Reading substitutions in a nanobody interface

The target is a T9SS type A sorting domain-containing protein from Salegentibacter sp. BLCTC.

Target sequence: KSSLNVSLAPNPVNSGGTMELLTDFPEEELETMHLSIHNLNGGLIQQMKSNSKSTNITLPYNLEIGVYILKIETKSIYKSLKFIVK

Starting nanobody, numbered sequentially like the target: QVQLVESGGGLVQPGGSLRLSCAASGSLSSFWIMGWYRQAPGEQRESVASMFSLGTIDYADSVKGRFTISRDNAKNTVALQMNSLKPEDTAVYYCHAGEFEGEDGRPYWGQGTQVTVSS

Predicted complex (target, then binder):
Amino acid sequence: KSSLNVSLAPNPVNSGGTMELLTDFPEEELETMHLSIHNLNGGLIQQMKSNSKSTNITLPYNLEIGVYILKIETKSIYKSLKFIVK
Amino acid sequence: QVQLVESGGGLVQPGGSLRLSCAASGSLSSFWIMGWYRQAPGEQRESVASMFSLGTIDYADSVKGRFTISRDNAKNTVALQMNSLKPEDTAVYYCHAGEFEGEDGRPYWGQGTQVTVSS
């Protein structure tokens, strides 16, 4: 079975900037798609729901420079992506 | 490997209640989702209730207000309280969990427990 694709841009992104998440997930998976951003220690930075193949994610203004993880969760799909705040 | 074991199924009259339980062999903290699906004869398996790791809960429209999903982290169990049962709730109920592994996830299923609501 084909892998499902995700992309996240821009990367790196500025603190307070906006990234776009693109997915090719089936519509039924999108109905319950949950997104969360974590630092490398597992601390939760923000979370949101989306039901679209394209989602804009706007970061808090005062994020430390470094590597973060975007977790993408649906009923059947889990993906995580690293990104850099500059 | 994760093992999921359901219990609590049975025969009940319409309007009655049952509580299903699912015991997991691993830590619940390794799952992004746990939940319950059901399958009636000749039907596709459908989602009934799901609990995501950060606490969000989704229910099928047909069970909202009647079913409640909960978890007990100390016992590594997830339960489904089913109230006001109807004949259309008759099905095999499966515990489901998604374990994250690196950047991706892996699904697990229990063997199922029969729930029969007879009028």
């Amino acid at each position: 079975k084909s892998s499902l694709n995700v992309s996240l841009a821009p990367n790196p992104v500025n603190s307070g900037g906006t990234m776009e998440l693109l997915t090719d997930f089936p519509e039924e998976e999108l109905e319950t798609m949950h997104l969360s951003i974590h630092n490398l220690n597992g601390g939760l930075i923000q979370q949101m729901k989306s039901n679209s193949k394209s989602t804009n994610i706007t970061l808090p203004y005062n994020l430390e420079i470094g590597v973060y993880i975007l977790k993408i969760e649906t009923k059947s799909i889990y993906k995580s992506l690293k990104f850099i705040v500059k | 490997q994760v093992q999921l074991v359901e219990s609590g199924g049975g025969l009940v009259q319409p309007g009655g209640s049952l509580r299903l339980s699912c015991a997991a062999s691993g830590s619940l903290s390794s799952f992004w989702i746990m939940g319950w699906y059901r399958q009636a004869p000749g039907e596709q398996r459908e989602s009934v209730a799901s609990m995501f790791s950060l606490g969000t809960i989704d229910y099928a429209d047909s069970v909202k207000g009647r079913f409640t999903i909960s978890r007990d982290n100390a016992k590594n169990t997830v339960a489904l309280q089913m109230n006001s049962l109807k004949p259309e709730d008759t099905a095999v109920y499966y515990c489901h969990a998604g374990e994250f592994e690196g950047e991706d996830g892996r699904p697990y299923w229990g063997q199922g427990t029969q729930v029969t609501v007879s009028s």

Every structure and binding outcome described here is a computational prediction rather than a measurement.

The first substitution, F52V, changes the binder's Phe52 in CDR2, which rests against target His34, Glu73, Thr74 and Lys75. Could F52V weaken the interaction with the target?

Prediction: Yes, it likely weakens it. The variant cannot be placed reliably on the target. Valine is probably too short to cover the surface that the phenyl ring spans. The starting design remains the running best.

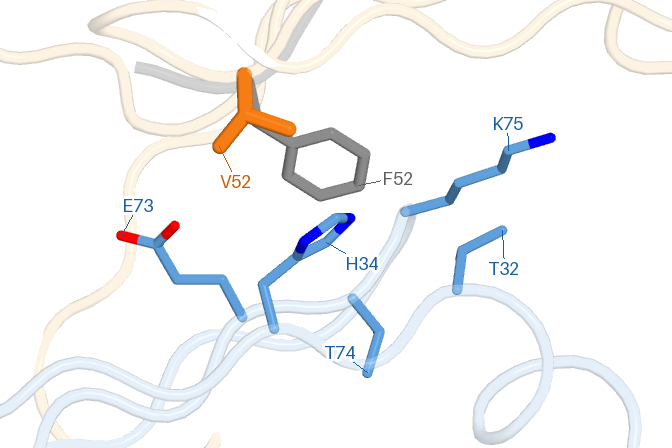
F52V on the earlier pose near target His34, Glu73 and Lys75, with the old side chain gray, the new one orange and target residues blue. The close-ups each come from a single predicted structure, whose polar contacts are dashed; a bond that most other predictions lack is treated as absent in the text.

The binder's Gly105, in CDR3, only brushes target Tyr78. Does the G105V variant lose affinity for the target?

Prediction: Yes, affinity is expected to drop, and no clear binding arrangement emerges. Glycine allows backbone shapes that valine resists, and the loop may need one of them. Gly105 stays.

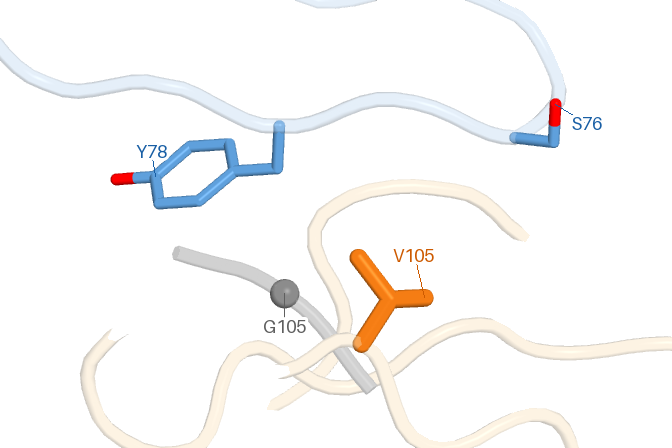
G105V beside target Ser76 and Tyr78.

In the binder's CDR2, Leu54 grazes target Ser36, Leu44 and Gln47, while Thr56 leans on target His34. Does L54E/T56W strengthen or weaken the complex?

Prediction: It weakens the modelled complex and leaves its geometry uncertain. A new charge near target Leu44 or a bulky ring against His34 could be responsible, but the effects cannot be separated. Neither substitution is kept.

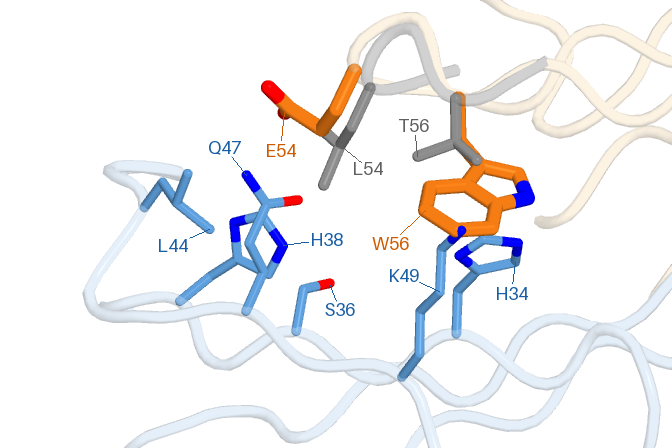
L54E/T56W on the earlier pose near target His34, Ser36, Leu44 and Gln47.

The binder's Trp32, in CDR1, lies against target Glu73, Ser76, Ile77 and Tyr78 and hydrogen-bonds to the Thr74 backbone. Binder Pro107, in CDR3, has no consistent contact. What is the verdict on W32Y/P107L: tighter, looser or the same binding?

Prediction: Looser, with no dependable model of the new contacts. Tyrosine may be unable to match tryptophan's broad face and hydrogen bond, though losing proline could also unsettle CDR3. Both substitutions are dropped.

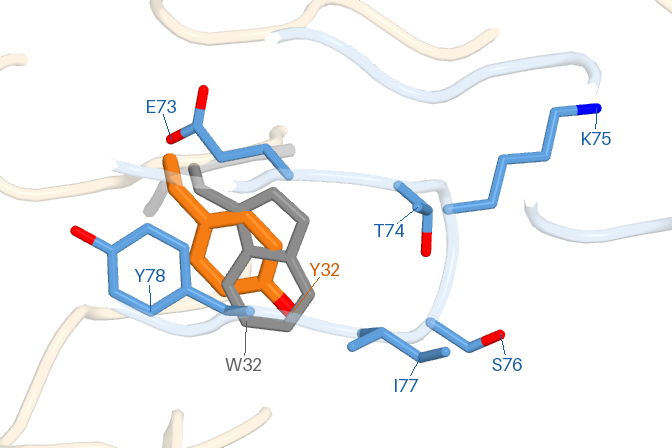
W32Y beside target Glu73, Thr74, Ser76, Ile77 and Tyr78.

The binder's Asp58, in CDR2, makes only glancing contact with target Thr32 and Lys75. What is the effect of D58N on binding?

Prediction: Negative. The binder's placement becomes unclear. Asparagine is about the same size as aspartate but uncharged, which suggests that a negative charge near target Lys75 is useful. The running best is unchanged.

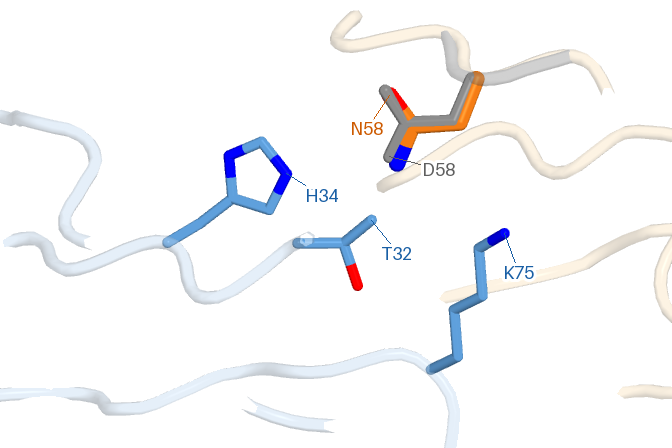
D58N on the earlier pose near target Thr32, His34 and Lys75.

The binder's Ile33, in CDR1, sits against target Lys75. Could I33E weaken the interaction?

Prediction: Yes, it likely does, and no trustworthy complex results. Glutamate might seem a natural partner for lysine, but lysine also has a long hydrocarbon stem, which a nonpolar neighbour probably suits better. Ile33 is retained.

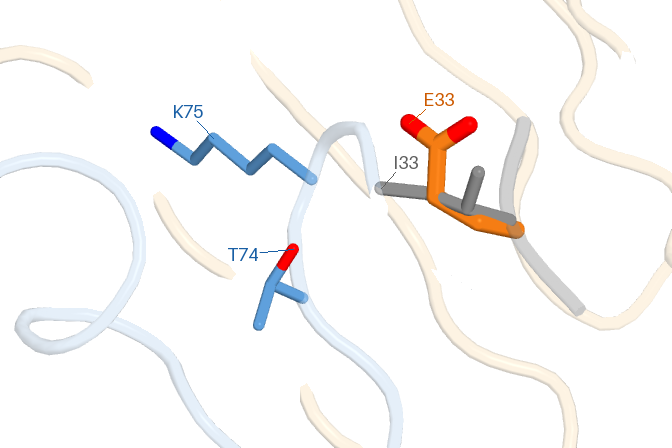
I33E on the earlier pose near target Thr74 and Lys75.

F52L/D58S replaces both the binder ring that covers target His34 and Glu73 through Lys75 and the acid that skims target Thr32 and Lys75. Does this variant lose affinity?

Prediction: Yes, predicted affinity falls, and the new contacts are unresolved. Leucine is hydrophobic but lacks a flat aromatic face, and serine removes the charge as asparagine does. Either loss may matter, and the pair is set aside.

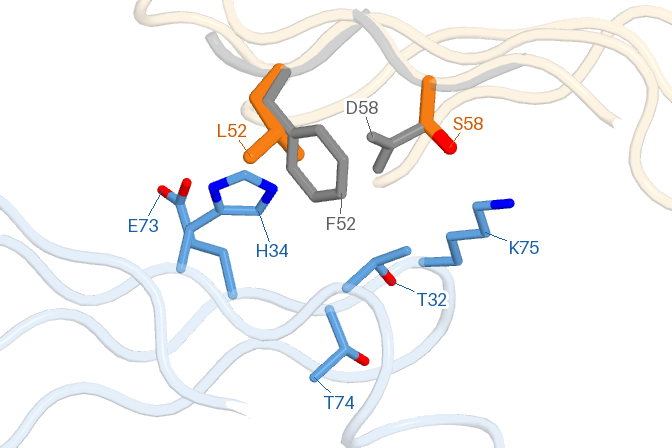
F52L/D58S on the earlier pose near target Thr32, His34 and Lys75.

F52W/S53G enlarges that same binder ring and removes the side chain of its neighbour Ser53, which just reaches target Glu73. Does the pair strengthen or weaken the complex?

Prediction: It is expected to weaken it, with no settled orientation for the binder. Tryptophan may be too large for this spot, or glycine may make CDR2 too flexible. Phe52 and Ser53 stay.

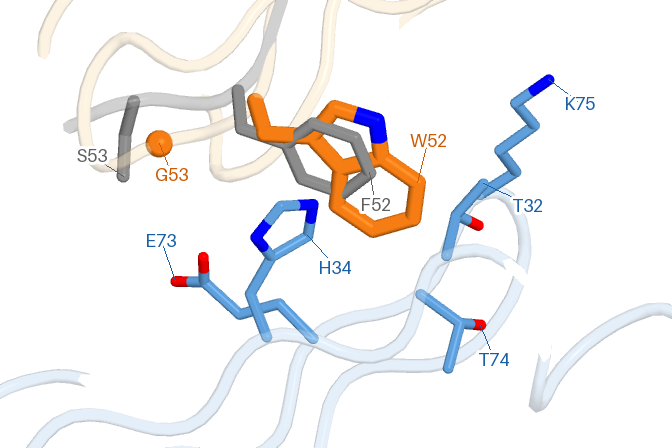
F52W/S53G on the earlier pose near target His34, Glu73 and Thr74.

Binder Leu54 lightly meets target Ser36, Leu44 and Gln47, and binder His96, in CDR3, lies at the edge of target Lys75. Is binding tighter, looser or the same with L54Y/H96D?

Prediction: Looser, so neither substitution goes forward. The modelled complex is too uncertain for its contacts to explain why.

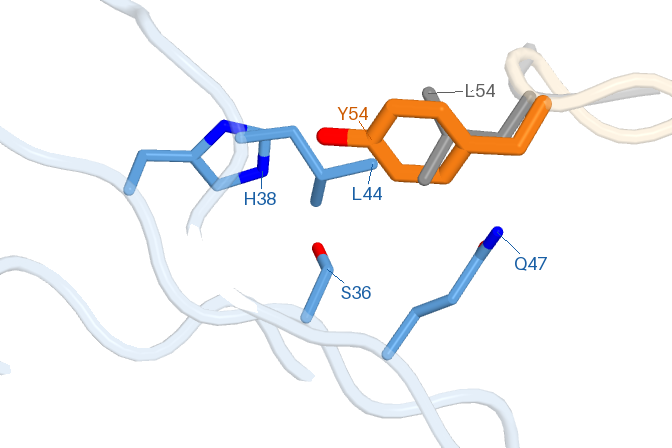
L54Y on the earlier pose near target Ser36, Leu44 and Gln47.

The binder's Phe100, in CDR3, presses against target Tyr78. How does F100Y affect binding?

Prediction: Positively. Tyr100 keeps the aromatic contact with target Tyr78. Its hydroxyl may suit a partly exposed position, although it gains no new partner that would explain the improvement. The F100Y variant becomes the running best.

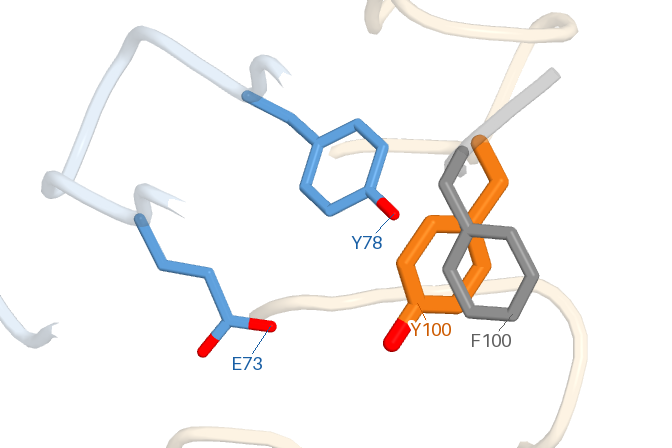
F100Y beside target Glu73 and Tyr78.

Target Lys75 rests against binder Ile33 and has marginal contact with binder Ser50, in CDR2. Could I33F/S50N weaken the interaction?

Prediction: Yes, it likely weakens it greatly, and no credible bound arrangement appears. Both new side chains are larger, so either could crowd the lysine. The pair is discarded.

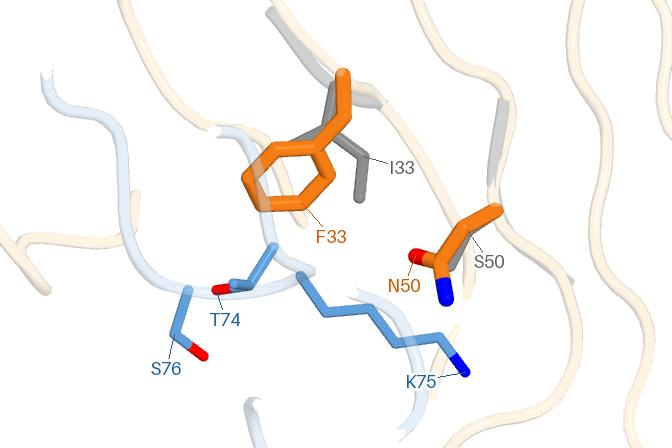
I33F/S50N on the earlier pose near target Thr74, Lys75 and Ser76.

I33W changes only the binder's isoleucine next to target Lys75. Does this variant lose affinity?

Prediction: Yes, a large loss is expected, and the binder's position is left in doubt. Together with the earlier variants, this suggests that position 33 needs a nonpolar side chain but has no room for a large ring. Ile33 stays.

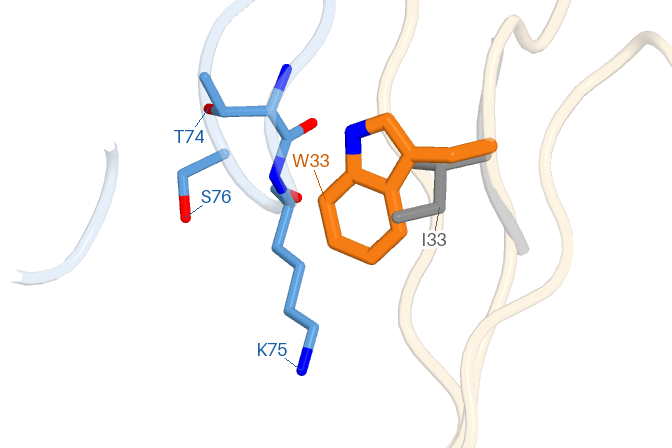
I33W on the earlier pose near target Thr74, Lys75 and Ser76.

In the binder's CDR3, Tyr100 lies against target Tyr78, and Glu103 shares a backbone-to-backbone hydrogen bond with target Ser80. Does Y100S/E103S strengthen or weaken the complex?

Prediction: It weakens the computed complex sharply, leaving no contacts that can be trusted. Serine can in principle make the same backbone bond, so the missing aromatic ring is the likelier cause, though the pair does not isolate it. Neither is kept.

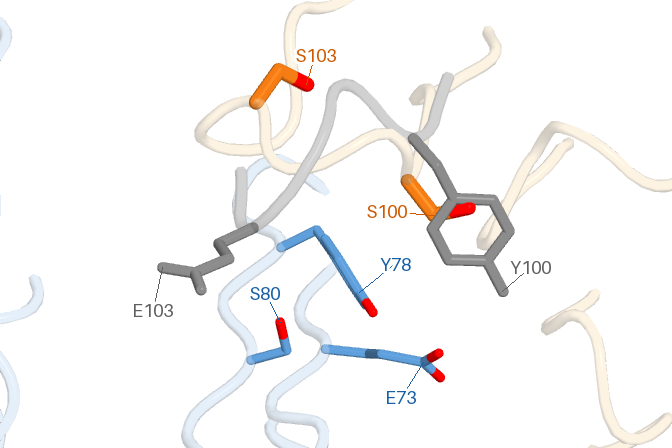
Y100S/E103S on the earlier pose near target Tyr78 and Ser80.

In the running best, binder Asp58 now sits against target Lys75 and forms a salt bridge with it, while binder Pro107 still lacks a stable partner. What is the verdict on D58E/P107Q: tighter, looser or the same?

Prediction: Tighter. Glu58 trades the salt bridge for contact with target Thr32 and a hydrogen bond to target His34, and Gln107 settles against target Ser76. The longer acid keeps its charge while apparently reaching new partners, and glutamine extends the interface, so either could supply the gain. Both join the running best.

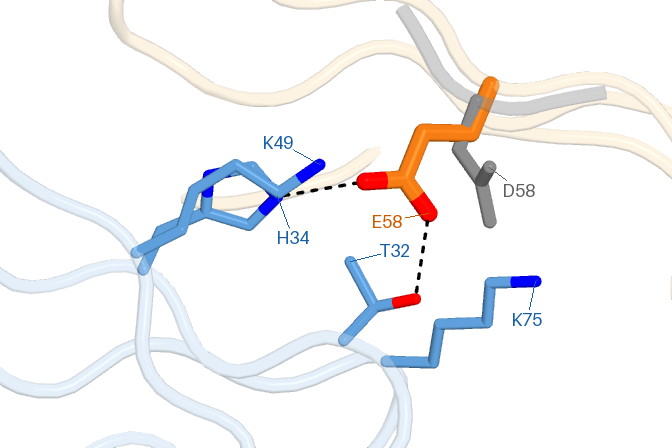
D58E beside target Thr32, His34, Lys49 and Lys75.

The binder's Asp104, in CDR3, forms a salt bridge with target Lys79. What is the effect of D104T on binding, in brief?

Prediction: Strongly negative. Thr104 only skims target Tyr78 and Lys79. The backbone hydrogen bonds from binder Glu103 to target Ser80 and from binder Gly105 to target Tyr78 also disappear, as does binder Glu58's contact with target Thr32. Threonine branches close to the backbone and may bend the loop away from the target strand. The substitution is dropped.

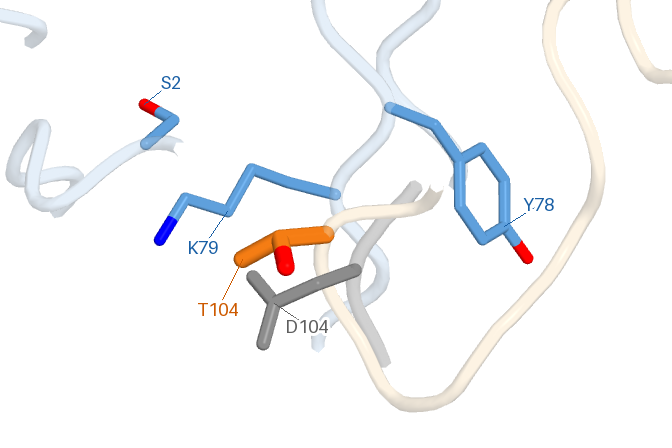
D104T beside target Ser2, Tyr78 and Lys79.

E99R/D104S reverses the charge of binder Glu99, a CDR3 residue with no lasting target contact, and replaces the aspartate paired with target Lys79. Could it weaken the interaction?

Prediction: Unlikely; it should strengthen it. Arg99 finds no regular partner and Ser104 only grazes target Tyr78 and Lys79, so the contacts do not explain the gain. The salt bridge appears dispensable in this setting. Unbranched serine may preserve a loop shape that threonine disturbs, or arginine may help indirectly. Both substitutions enter the running best.

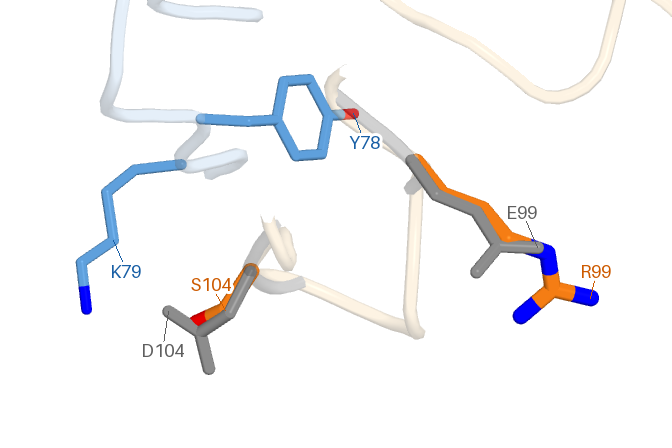
E99R/D104S with target Tyr78 and Lys79.

I33L swaps the binder's isoleucine, still against target Lys75, for its isomer. Does the I33L variant lose affinity?

Prediction: Yes, modelled affinity is lower, even though Leu33 still meets target Lys75. The two side chains match in size and are both nonpolar, so the placement of the branch probably matters to the fit. Ile33 is kept.

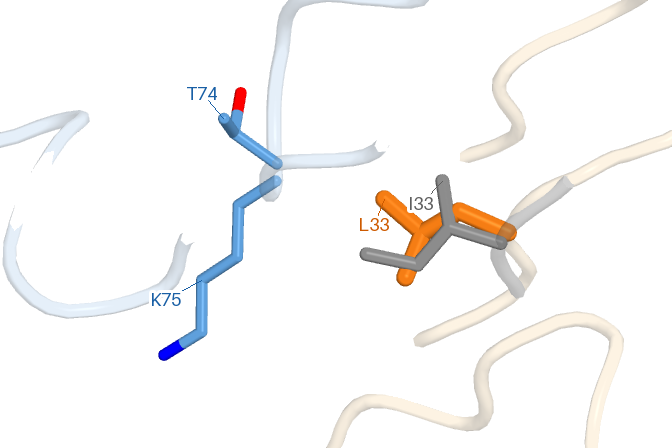
I33L beside target Thr74 and Lys75.

Binder Tyr100 rests on target Tyr78, and binder Ser104 has only faint contact with target Tyr78 and Lys79. Does Y100W/S104N strengthen or weaken the complex?

Prediction: It weakens the predicted complex. Trp100 still lies against target Tyr78, and Asn104 gains a hydrogen bond to target Lys79, so the contacts give no clear cause. The larger ring may fit less well, or asparagine may alter the loop. The running best stands.

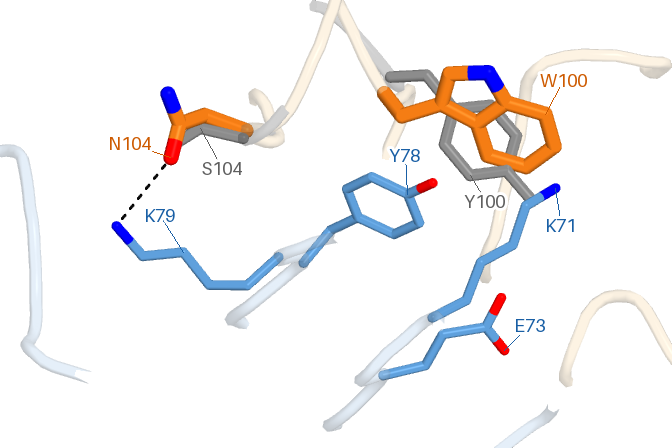
Y100W/S104N beside target Lys71, Glu73, Tyr78 and Lys79.

The best design overall carries D58E/E99R/F100Y/D104S/P107Q. It is predicted to bind far better than the starting nanobody, with moderate confidence in the modelled interface.

Final sequence: QVQLVESGGGLVQPGGSLRLSCAASGSLSSFWIMGWYRQAPGEQRESVASMFSLGTIEYADSVKGRFTISRDNAKNTVALQMNSLKPEDTAVYYCHAGRYEGESGRQYWGQGTQVTVSS

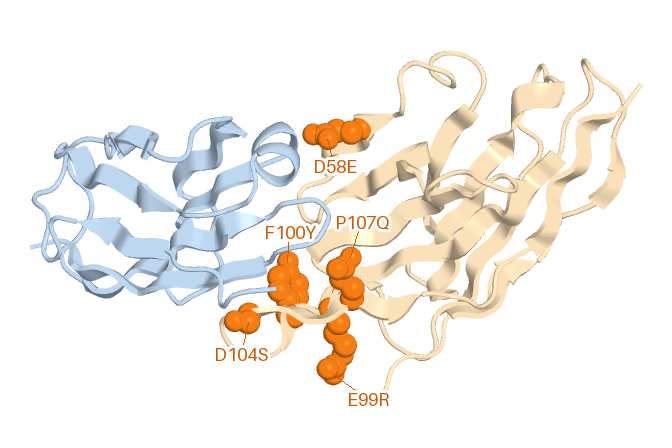
The final complex, with the target pale blue, the binder pale orange and side chains that differ from the start as orange spheres.

The predictions favor a binder that fits closely around the target stretch from Glu73 to Ser80 and nearby His34. Binder Trp32 and Phe52 provide broad aromatic surfaces, while Ile33 offers a compact nonpolar shape against target Lys75, which also hydrogen-bonds to the binder's framework Ser47. In CDR2, Ser53 hydrogen-bonds to target Glu73, Leu54 meets target Gln47, and Thr56 and an acidic Glu58 engage target His34.

In CDR3, the predictions favor tyrosine at 100 against target Tyr78, the only gain traced to a single substitution. They also favor a loop that lets the backbones of Glu103 and Gly105 pair with target Ser80 and Tyr78. Gln107, against target Ser76, is supported only together with Glu58, and Ser104 only together with Arg99.

The predictions argue against charge, bulk or altered branching at binder position 33, against replacing Trp32 or Phe52, against neutralizing position 58, and against side chains that branch near the backbone at 104 or 105. On this target, preserving shape and backbone pairing appears to matter more than any single side-chain salt bridge.